# Mutating an antibody Fv against a bacterial thioredoxin domain-containing protein

The starting design is an antibody Fv that meets its target, a bacterial thioredoxin domain-containing protein, with both chains. The heavy chain lies along a loop and the start of a helix, while the light chain covers an adjacent patch of aromatic and charged residues. All structures and binding effects here are computed, not measured.

Target sequence: MMPVKLRYFPIYAVVLATVLVGASPATAQVMKTPMVNKHLYSSTADAHADIAAALKQARLENKRVILDFGGDWCGDCQVLDIYMHQSPNAELVEKHFVVVHIDIGRFDKNTDVARTYNIPLNKGVPALAVLDARGKLLYSQKTGEFEDMRNMSSKSVTDFLNRWKA

Starting design: VH: EVQLEQSGAELMKPGASVKISCKATGYTFTHYYIEWIKQRPGHSLEWIGEIDTNNGDTYYNEKVKGKVTFTADASSNTAYMQLSSLTSEDSAVYYCARGYGAHLYWGQGTTLTVSS VL: DIELTQSPATLSVTPGDSVSLSCRASQSVDMELHWYQQKSHESPRLLIKYAILRESGIPSRFSGSGSGTDFTLSINSVETEDFGVYFCQQTRSFPPTFGGGTKLDIK

Backbone model:
């Protein structure tokens, strides 16, 4: 049985994705479907190499880099990814950012990378940092701001992306 | 600091309806869902459901289908839970909370007593 | 729904004792298991998130362990303010569910 991690997200086209659209035109109850966790975080990737490659791409395309610390087991990490692929976030990400997913295992992997970018993994995941194209740290998540993405709106991601875009 | 302040205790008769409020301060209201949790005396916590405060979408525990209705008013930073057709089984403390993965912020609770 | 079974239902101890509280899930919840403390007439208080991460301001005598289906909350050298009810919660699958609780009583 597939775990259900995304059933908390409304299908915005309640008209498009909702199986059970009620007869009430003023309010619709969205029927949730089970979701499959996507493979977002490689357990074998070299995070230093991935960051270097992302910085090169960011320089060529005049973008910033988002470092996304998390794991495939993390429901909030899955939700952040879904929000980043929905409008208007998808367009903001495509235009302004290169995203690097950094696997944290069970809070025991890539801890050296997290420390370099001032990410306190003990405050929860997903945890974000923003770099400019030269690798300068512009933002690091100190307080677990996104640890609870399943309980946060897509607007929270939109506001973040607009604040940190180049 | 994040705070969730709930409306006061309610004493209701069977068959009535009641609306419990949850006013949020200290954060951007439309960035977070509001969760609702029921606790009957001497029992565990039961998740009732949640509301997306940005677009009004609601998600209910199947066990409470037709019993509860959530609304939110972004202009007043307030979420509401309405319970209808009250019975003695609805007597409980009701909490609003912010947080799904880890409920860090809880309201103080609203005690509902339904007595005939 | 994922069922969480907590044991024991009640645990009577003397301040200074060390205790372990068990939470077993009906299916794997990976790391998505959280522990709360609730004192009489109060809202629950988050102690441990993601099975092992102690929340800020929680005394170091509290620790969490386990993965998958079997989880433990440990309290080393119980203090008088620790008495109350302890709940585990899973957030792996919808709907989120809570265990039945373990009441920690003074002996």
């Amino acid at each position: 049985m597939m775990p259900v991690k995304l059933r908390y997200f409304p299908i915005y086209a309640v008209v498009l994705a909702t199986v059970l659209v009620g007869a009430s035109p003023a309010t619709a109850q969205v029927m949730k479907t089970p979701m499959v966790n996507k493979h977002l975080y490689s357990s074998t990737a070299d995070a230093h190499a991935d960051i270097a490659a992302a910085l090169k791409q960011a320089r060529l395309e005049n973008k910033r880099v988002i470092l996304d610390f998390g794991g495939d087991w993390c429901g909030d990490c899955q939700v952040l990814d879904i929000y980043m692929h929905q409008s208007p976030n998808a367009e903001l990400v495509e235009k302004h950012f290169v995203v690097v997913h950094i696997d944290i295992g069970r809070f025991d992997k890539n801890t050296d990378v997290a420390r370099t970018y001032n990410i306190p993994l003990n405050k929860g995941v997903p945890a974000l940092a923003v770099l400019d194209a030269r690798g300068k740290l512009l933002y690091s998540q100190k307080t677990g701001e996104f640890e609870d993405m399943r309980n946060m709106s897509s607007k929270s991601v939109t506001d973040f992306l607009n604040r940190w875009k180049a | 600091e994040v705070q969730l302040e709930q409306s006061g205790a309610e004493l209701m008769k069977p068959g009535a309806s009641v609306k419990i409020s949850c006013k949020a301060t200290g954060y951007t209201f439309t960035h977070y869902y509001i969760e609702w949790i029921k606790q009957r005396p001497g029992h565990s916590l039961e998740w009732i459901g949640e509301i997306d405060t940005n677009n009004g979408d609601t998600y209910y525990n199947e066990k409470v289908k037709g019993k509860v209705t959530f609304t939110a008013d972004a202009s007043s930073n307030t979420a509401y839970m309405q319970l209808s057709s009250l019975t003695s089984e609805d007597s409980a403390v009701y909490y609003c909370a912010r947080g799904y993965g880890a409920h860090l912020y809880w309201g103080q609770g609203t005690t509902l007593t339904v007595s005939s | 729904d994922i069922e969480l079974t907590q044991s024991p239902a009640t645990l009577s101890v003397t301040p200074g004792d060390s205790v372990s509280l068990s939470c077993r899930a009906s299916q794997s919840v990976d790391m998505e298991l959280h522990w709360y403390q609730q004192k009489s007439h109060e809202s629950p208080r988050l102690l441990i998130k993601y099975a092992i991460l102690r929340e800020s301001g929680i005394p170091s005598r509290f620790s969490g362990s386990g993965s998958g289906t079997d989880f433990t909350l440990s309290i080393n050298s119980v203090e008088t303010e620790d008495f109350g009810v302890y709940f585990c919660q899973q957030t792996r699958s919808f709907p989120p569910t809570f265990g039945g609780g373990t009441k920690l009583d003074i002996k």

Numbering is sequential along each chain. Fv residues are marked heavy or light, and unmarked residues belong to the target.

Heavy H31 and heavy Y33 make backbone hydrogen bonds with S153 and N151, and CDR-H3 bonds to D148. Light M31 and light Y50 rest against W73 and F107. Salt bridges join light E32 to R150, light K49 to E147, and heavy E50 to K32. Each trial is compared with the working design, the best found up to that point.

## Trial 1: Heavy 102

Mutating A to R at heavy position 102, in CDR-H3, is expected to enhance affinity greatly. Alanine only grazes D148, whereas arginine forms salt bridges with D76 and D148 and hydrogen-bonds to the E147 backbone. A long, positive side chain suits this acidic cluster, apparently enough to outweigh repulsion from nearby R150. This becomes the working design.

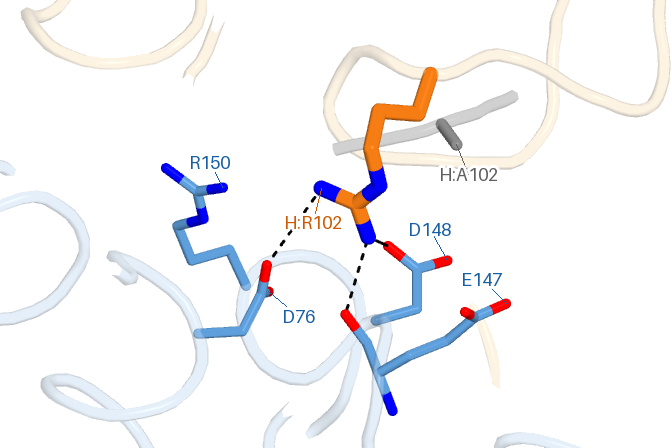
Heavy A102R beside target D76, E147, D148 and R150, with the old side chain gray, the new one orange and target residues blue. Here and below, any dashes link polar atoms that lie close in one sampled model; a bond that most other predictions lack is treated as absent in the text.

## Trial 2: Light 32 and 94

E to Q at light position 32, with F to L at light position 94, is predicted to be damaging. Glutamine avoids a like charge at D76 but reduces the R150 salt bridge to a hydrogen bond. Leucine loses phenylalanine's contact with Q29. Either loss could be responsible, and neither mutation is kept.

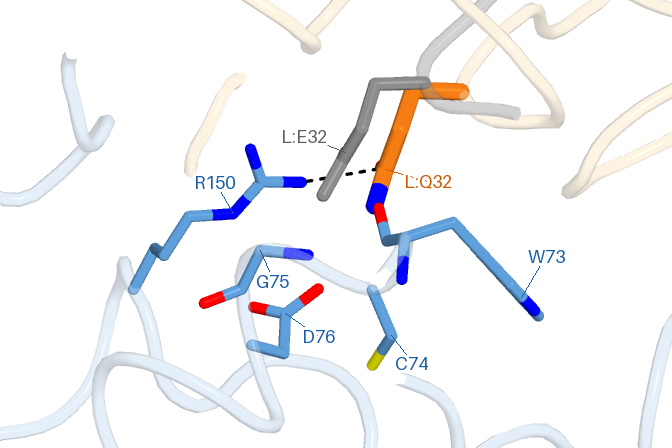
Light E32Q with target W73, C74, G75, D76 and R150.

## Trial 3: Light 92

With R to L at light position 92, computed binding goes down. Arginine merely brushes P34, M35 and N37, and leucine makes no lasting contact. The cost may be indirect, since light M31 also loses F107 and light Y50 loses its bond to E147. Arginine stays.

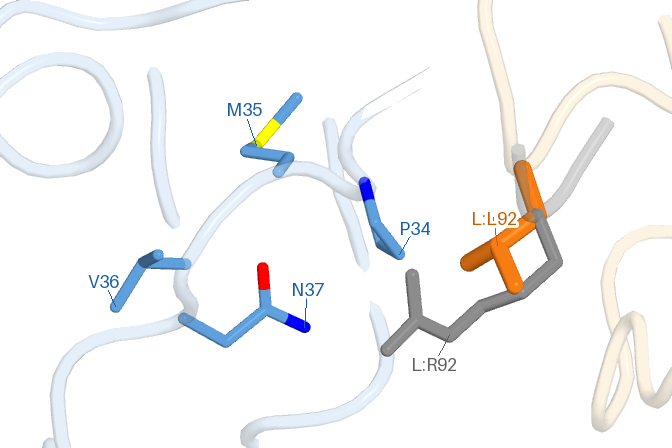
Light R92L near target P34, M35, V36 and N37.

## Trial 4: Heavy 32 and 33, light 52

Y to F at heavy positions 32 and 33, with I to F at light position 52, is computed to be favorable. Heavy F32 still meets M152, and light F52 still meets F107. Heavy F33 keeps the backbone bonds to N151 and adds contact with M152 and S153. Removing the hydroxyls may let the heavy-chain rings settle closer, though no mutation is tested alone. All three enter the working design.

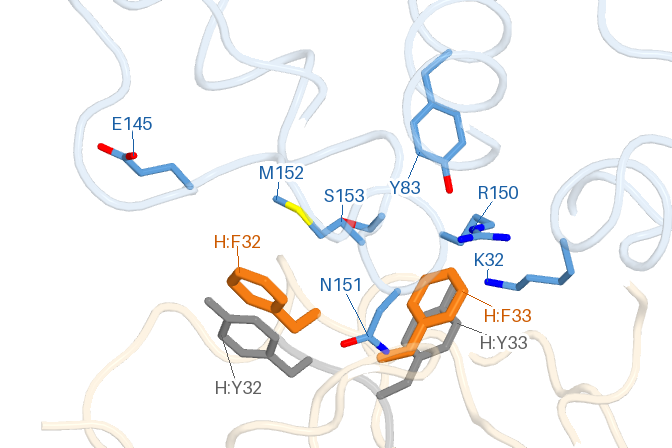
Heavy Y33F and Y32F with target K32, Y83, E145 and R150 through S153.

## Trial 5: Heavy 32, 57 and 102

In the heavy chain, F to M at position 32, D to H at 57 and R to E at 102 are together expected to hurt severely. Methionine preserves the M152 contact and histidine skims A28, but glutamate forfeits the salt bridges to D76, E147 and D148, and the Fv sits differently. Placing an acid among acids is the likeliest cause. The set is dropped.

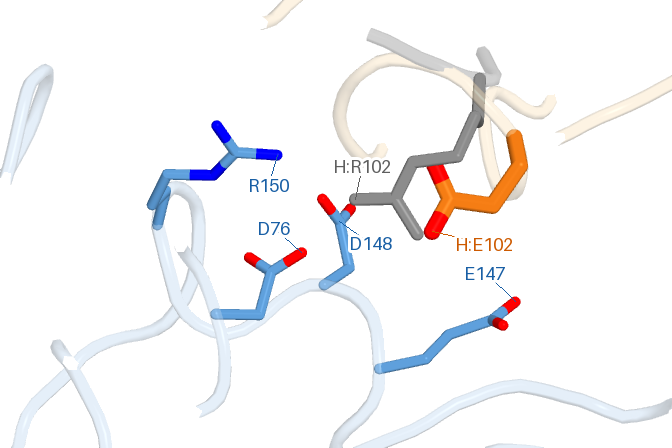
Heavy R102E with target D76, E147, D148 and R150.

## Trial 6: Heavy 57

D to M at heavy position 57 is predicted to be tolerated, with no real gain. Neither side chain engages the target consistently, which probably explains why removing the charge matters little. The working design is unchanged.

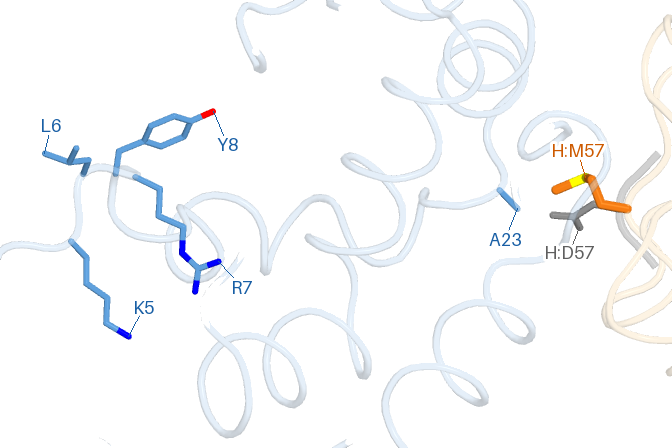
Heavy D57M with target K5, L6, R7, Y8 and A23.

## Trial 7: Light 30, 93 and 94

The light-chain mutations D to L at position 30, S to A at 93 and F to Y at 94 are expected to reduce affinity. Alanine and tyrosine reproduce their predecessors' contacts around Q29, K32 and T33. Leucine cannot replace aspartate's salt bridge to R106, making it the main suspect. None is retained.

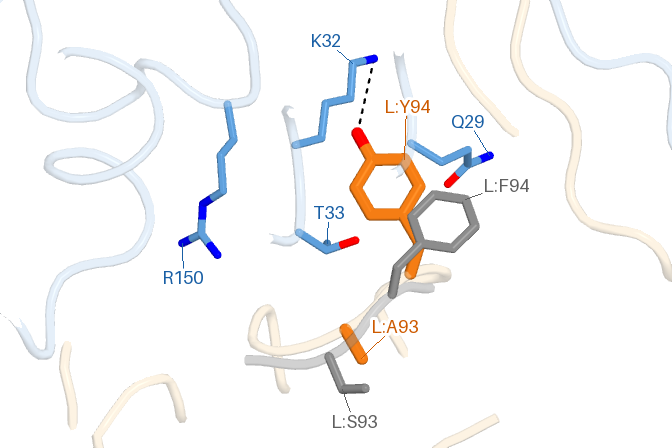
Light F94Y and S93A with target Q29, K32, T33 and R150.

## Trial 8: Heavy 52 and 55

After D to R at heavy position 52 and N to Y at heavy position 55, computed binding goes down sharply. Like the aspartate, arginine only brushes the S153 region, and position 55 remains unengaged. The Fv moves, however, separating heavy F33 from S153 and heavy N54 from K155. Added bulk or positive charge may be responsible, but the contacts do not settle this. Both mutations are discarded.

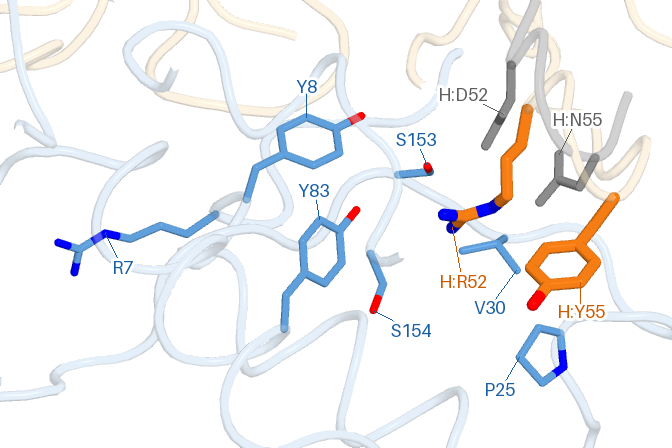
Heavy D52R and N55Y with target R7, Y8, P25, V30, Y83, S153 and S154.

## Trial 9: Light 30, 32 and 93

Combining D to N at light position 30, E to T at 32 and S to R at 93 is predicted to be very damaging. The salt bridges to R106 and R150 vanish, and the new arginine only grazes P34. Together with trials 2 and 7, this suggests that neutral side chains are poor substitutes for these light-chain acids. The working design stands.

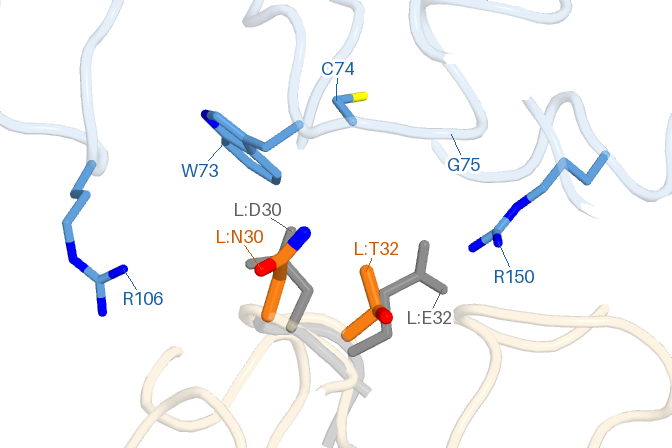
Light E32T and D30N with target W73, C74, G75, R106 and R150.

## Trial 10: Heavy 102 and light 94

R to W at heavy position 102, with F to I at light position 94, is computed to be strongly unfavorable. Tryptophan lies against E147 and D148 but cannot pair with their charges, while isoleucine loses K32. Considered beside alanine and glutamate, tryptophan suggests that heavy position 102 needs positive charge more than bulk. The pair is set aside.

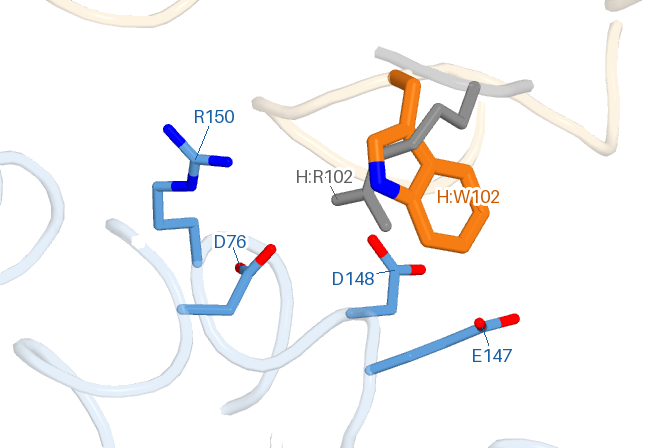
Heavy R102W with target D76, E147, D148 and R150.

## Trial 11: Heavy 31, 34 and 99

Computed binding holds about level with H to G at heavy position 31, I to A at 34 and G to Y at 99. Glycine gives up histidine's contacts with K155 and D159 but keeps the backbone bond to S153 and adds one to S156. Alanine loses a marginal touch on N151, while tyrosine settles against D148 and N151. Gains may offset losses, and nothing is carried forward.

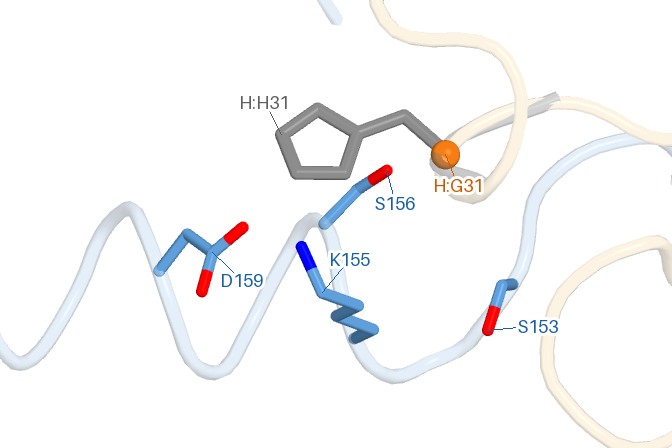
Heavy H31G with target S153, K155, S156 and D159.

## Trial 12: Heavy 55, light 93 and 94

N to W at heavy position 55, S to A at light position 93 and F to D at light position 94 are predicted to be tolerated. Tryptophan gains a hydrogen bond to S154, alanine loses a faint contact with T33, and aspartate surrenders the ring's packing against Q29, K32 and T33. That ring is either dispensable or compensated for here. The working design remains as before.

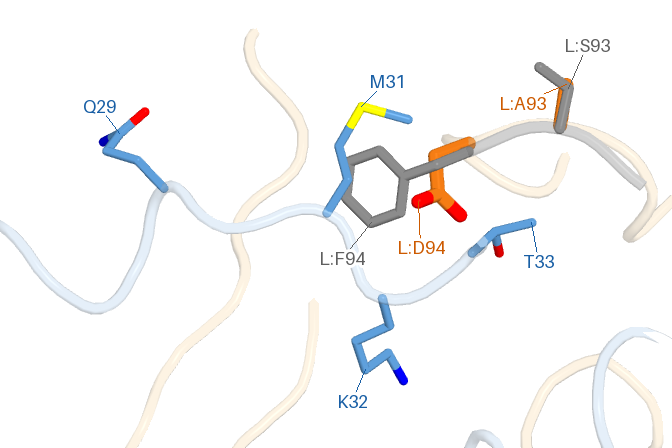
Light F94D and S93A with target Q29, M31, K32 and T33.

## Trial 13: Heavy 50 and 55, light 50

E to Y at heavy position 50, N to Y at heavy position 55 and Y to R at light position 50 are expected neither to help nor to hurt. The Fv repositions, losing the K32 salt bridge, and heavy Y55 skims S153 through K155. Light R50 trades contact with W73 and F107 for a possibly compensating salt bridge to D76. Since heavy Y55 is accommodated here, suspicion in trial 8 leans toward heavy R52. The mutations are not adopted.

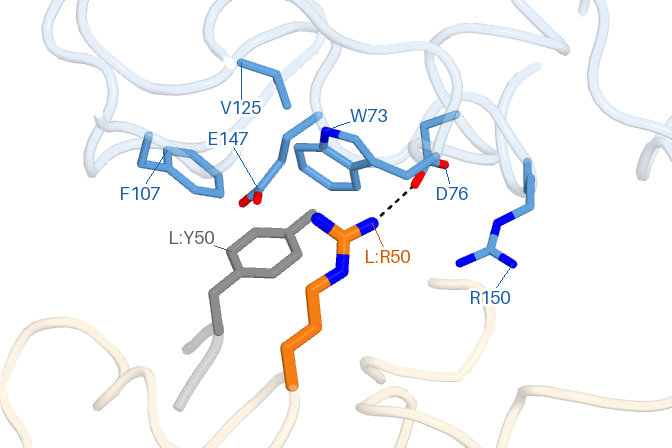
Light Y50R with target W73, D76, F107, V125, E147 and R150.

## Trial 14: Heavy 57, light 49 and 92

D to H at heavy position 57, K to R at light position 49 and R to E at light position 92 are together expected to hurt. Histidine stays clear of the target. Light R49, in the framework, keeps the E147 salt bridge and adds backbone bonds to N122 and K123. Light E92, however, loses arginine's bond to the W73 backbone, and the Fv changes its seating. As in trial 3, losing that arginine may be the cost. All three are left behind.

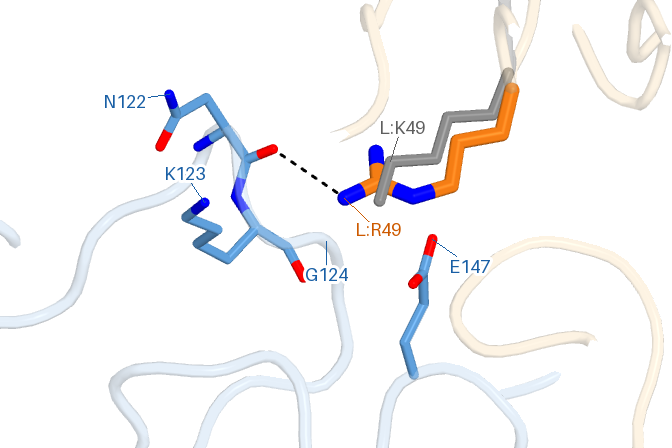
Light K49R with target N122, K123, G124 and E147.

## Trial 15: Heavy 35 and light 91

E to N at heavy position 35, with T to K at light position 91, is predicted to be advantageous. Asparagine preserves the hydrogen bond to N151. Lysine keeps the backbone bond to R150 and, despite that residue's like charge, adds a salt bridge to D148 and a hydrogen bond to N151. Both mutations make the Fv less negative near the acidic cluster, so both may contribute. They join the working design.

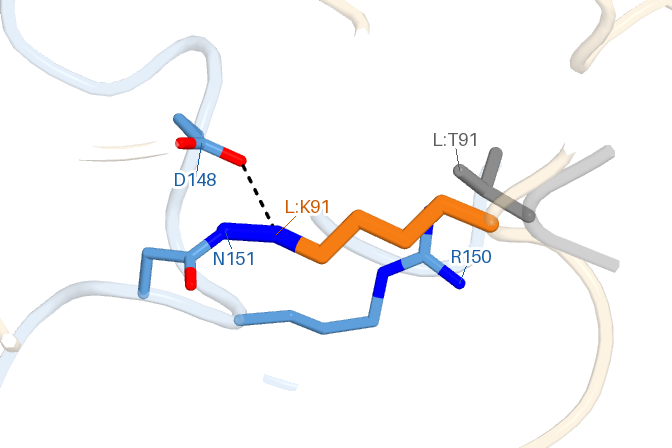
Light T91K with target D148, R150 and N151.

## What the target wants

The best design combines trials 1, 4 and 15. Its interface is predicted with confidence, and its computed binding is far better than that of the starting design.

Final design: VH: EVQLEQSGAELMKPGASVKISCKATGYTFTHFFINWIKQRPGHSLEWIGEIDTNNGDTYYNEKVKGKVTFTADASSNTAYMQLSSLTSEDSAVYYCARGYGRHLYWGQGTTLTVSS VL: DIELTQSPATLSVTPGDSVSLSCRASQSVDMELHWYQQKSHESPRLLIKYAFLRESGIPSRFSGSGSGTDFTLSINSVETEDFGVYFCQQKRSFPPTFGGGTKLDIK

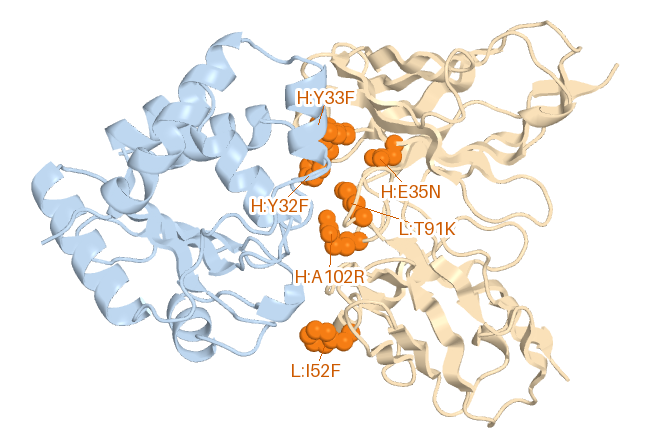
The final complex, with the target pale blue, the Fv pale orange and side chains that differ from the start shown as orange spheres.

The predictions chiefly favor positive charge facing D76, E147 and D148. Arginine at heavy 102 has the clearest support, accompanied by lysines at light 49 and 91. They also favor acids at light 30 and 32, opposite R106 and R150, and keeping arginine at light 92.

Around these charges, the favored design places phenylalanines at heavy 32 and 33 against M152, asparagine at heavy 35 beside N151, and hydrophobic side chains at light 31, 52 and 53 against F107. Backbone bonds from heavy 31 and 33 hold S153 and N151. Heavy 55 and 57 appear more permissive.

The predictions argue against an acidic or uncharged residue at heavy 102, against neutralizing the CDR-L1 acids, and, less certainly, against arginine at heavy 52.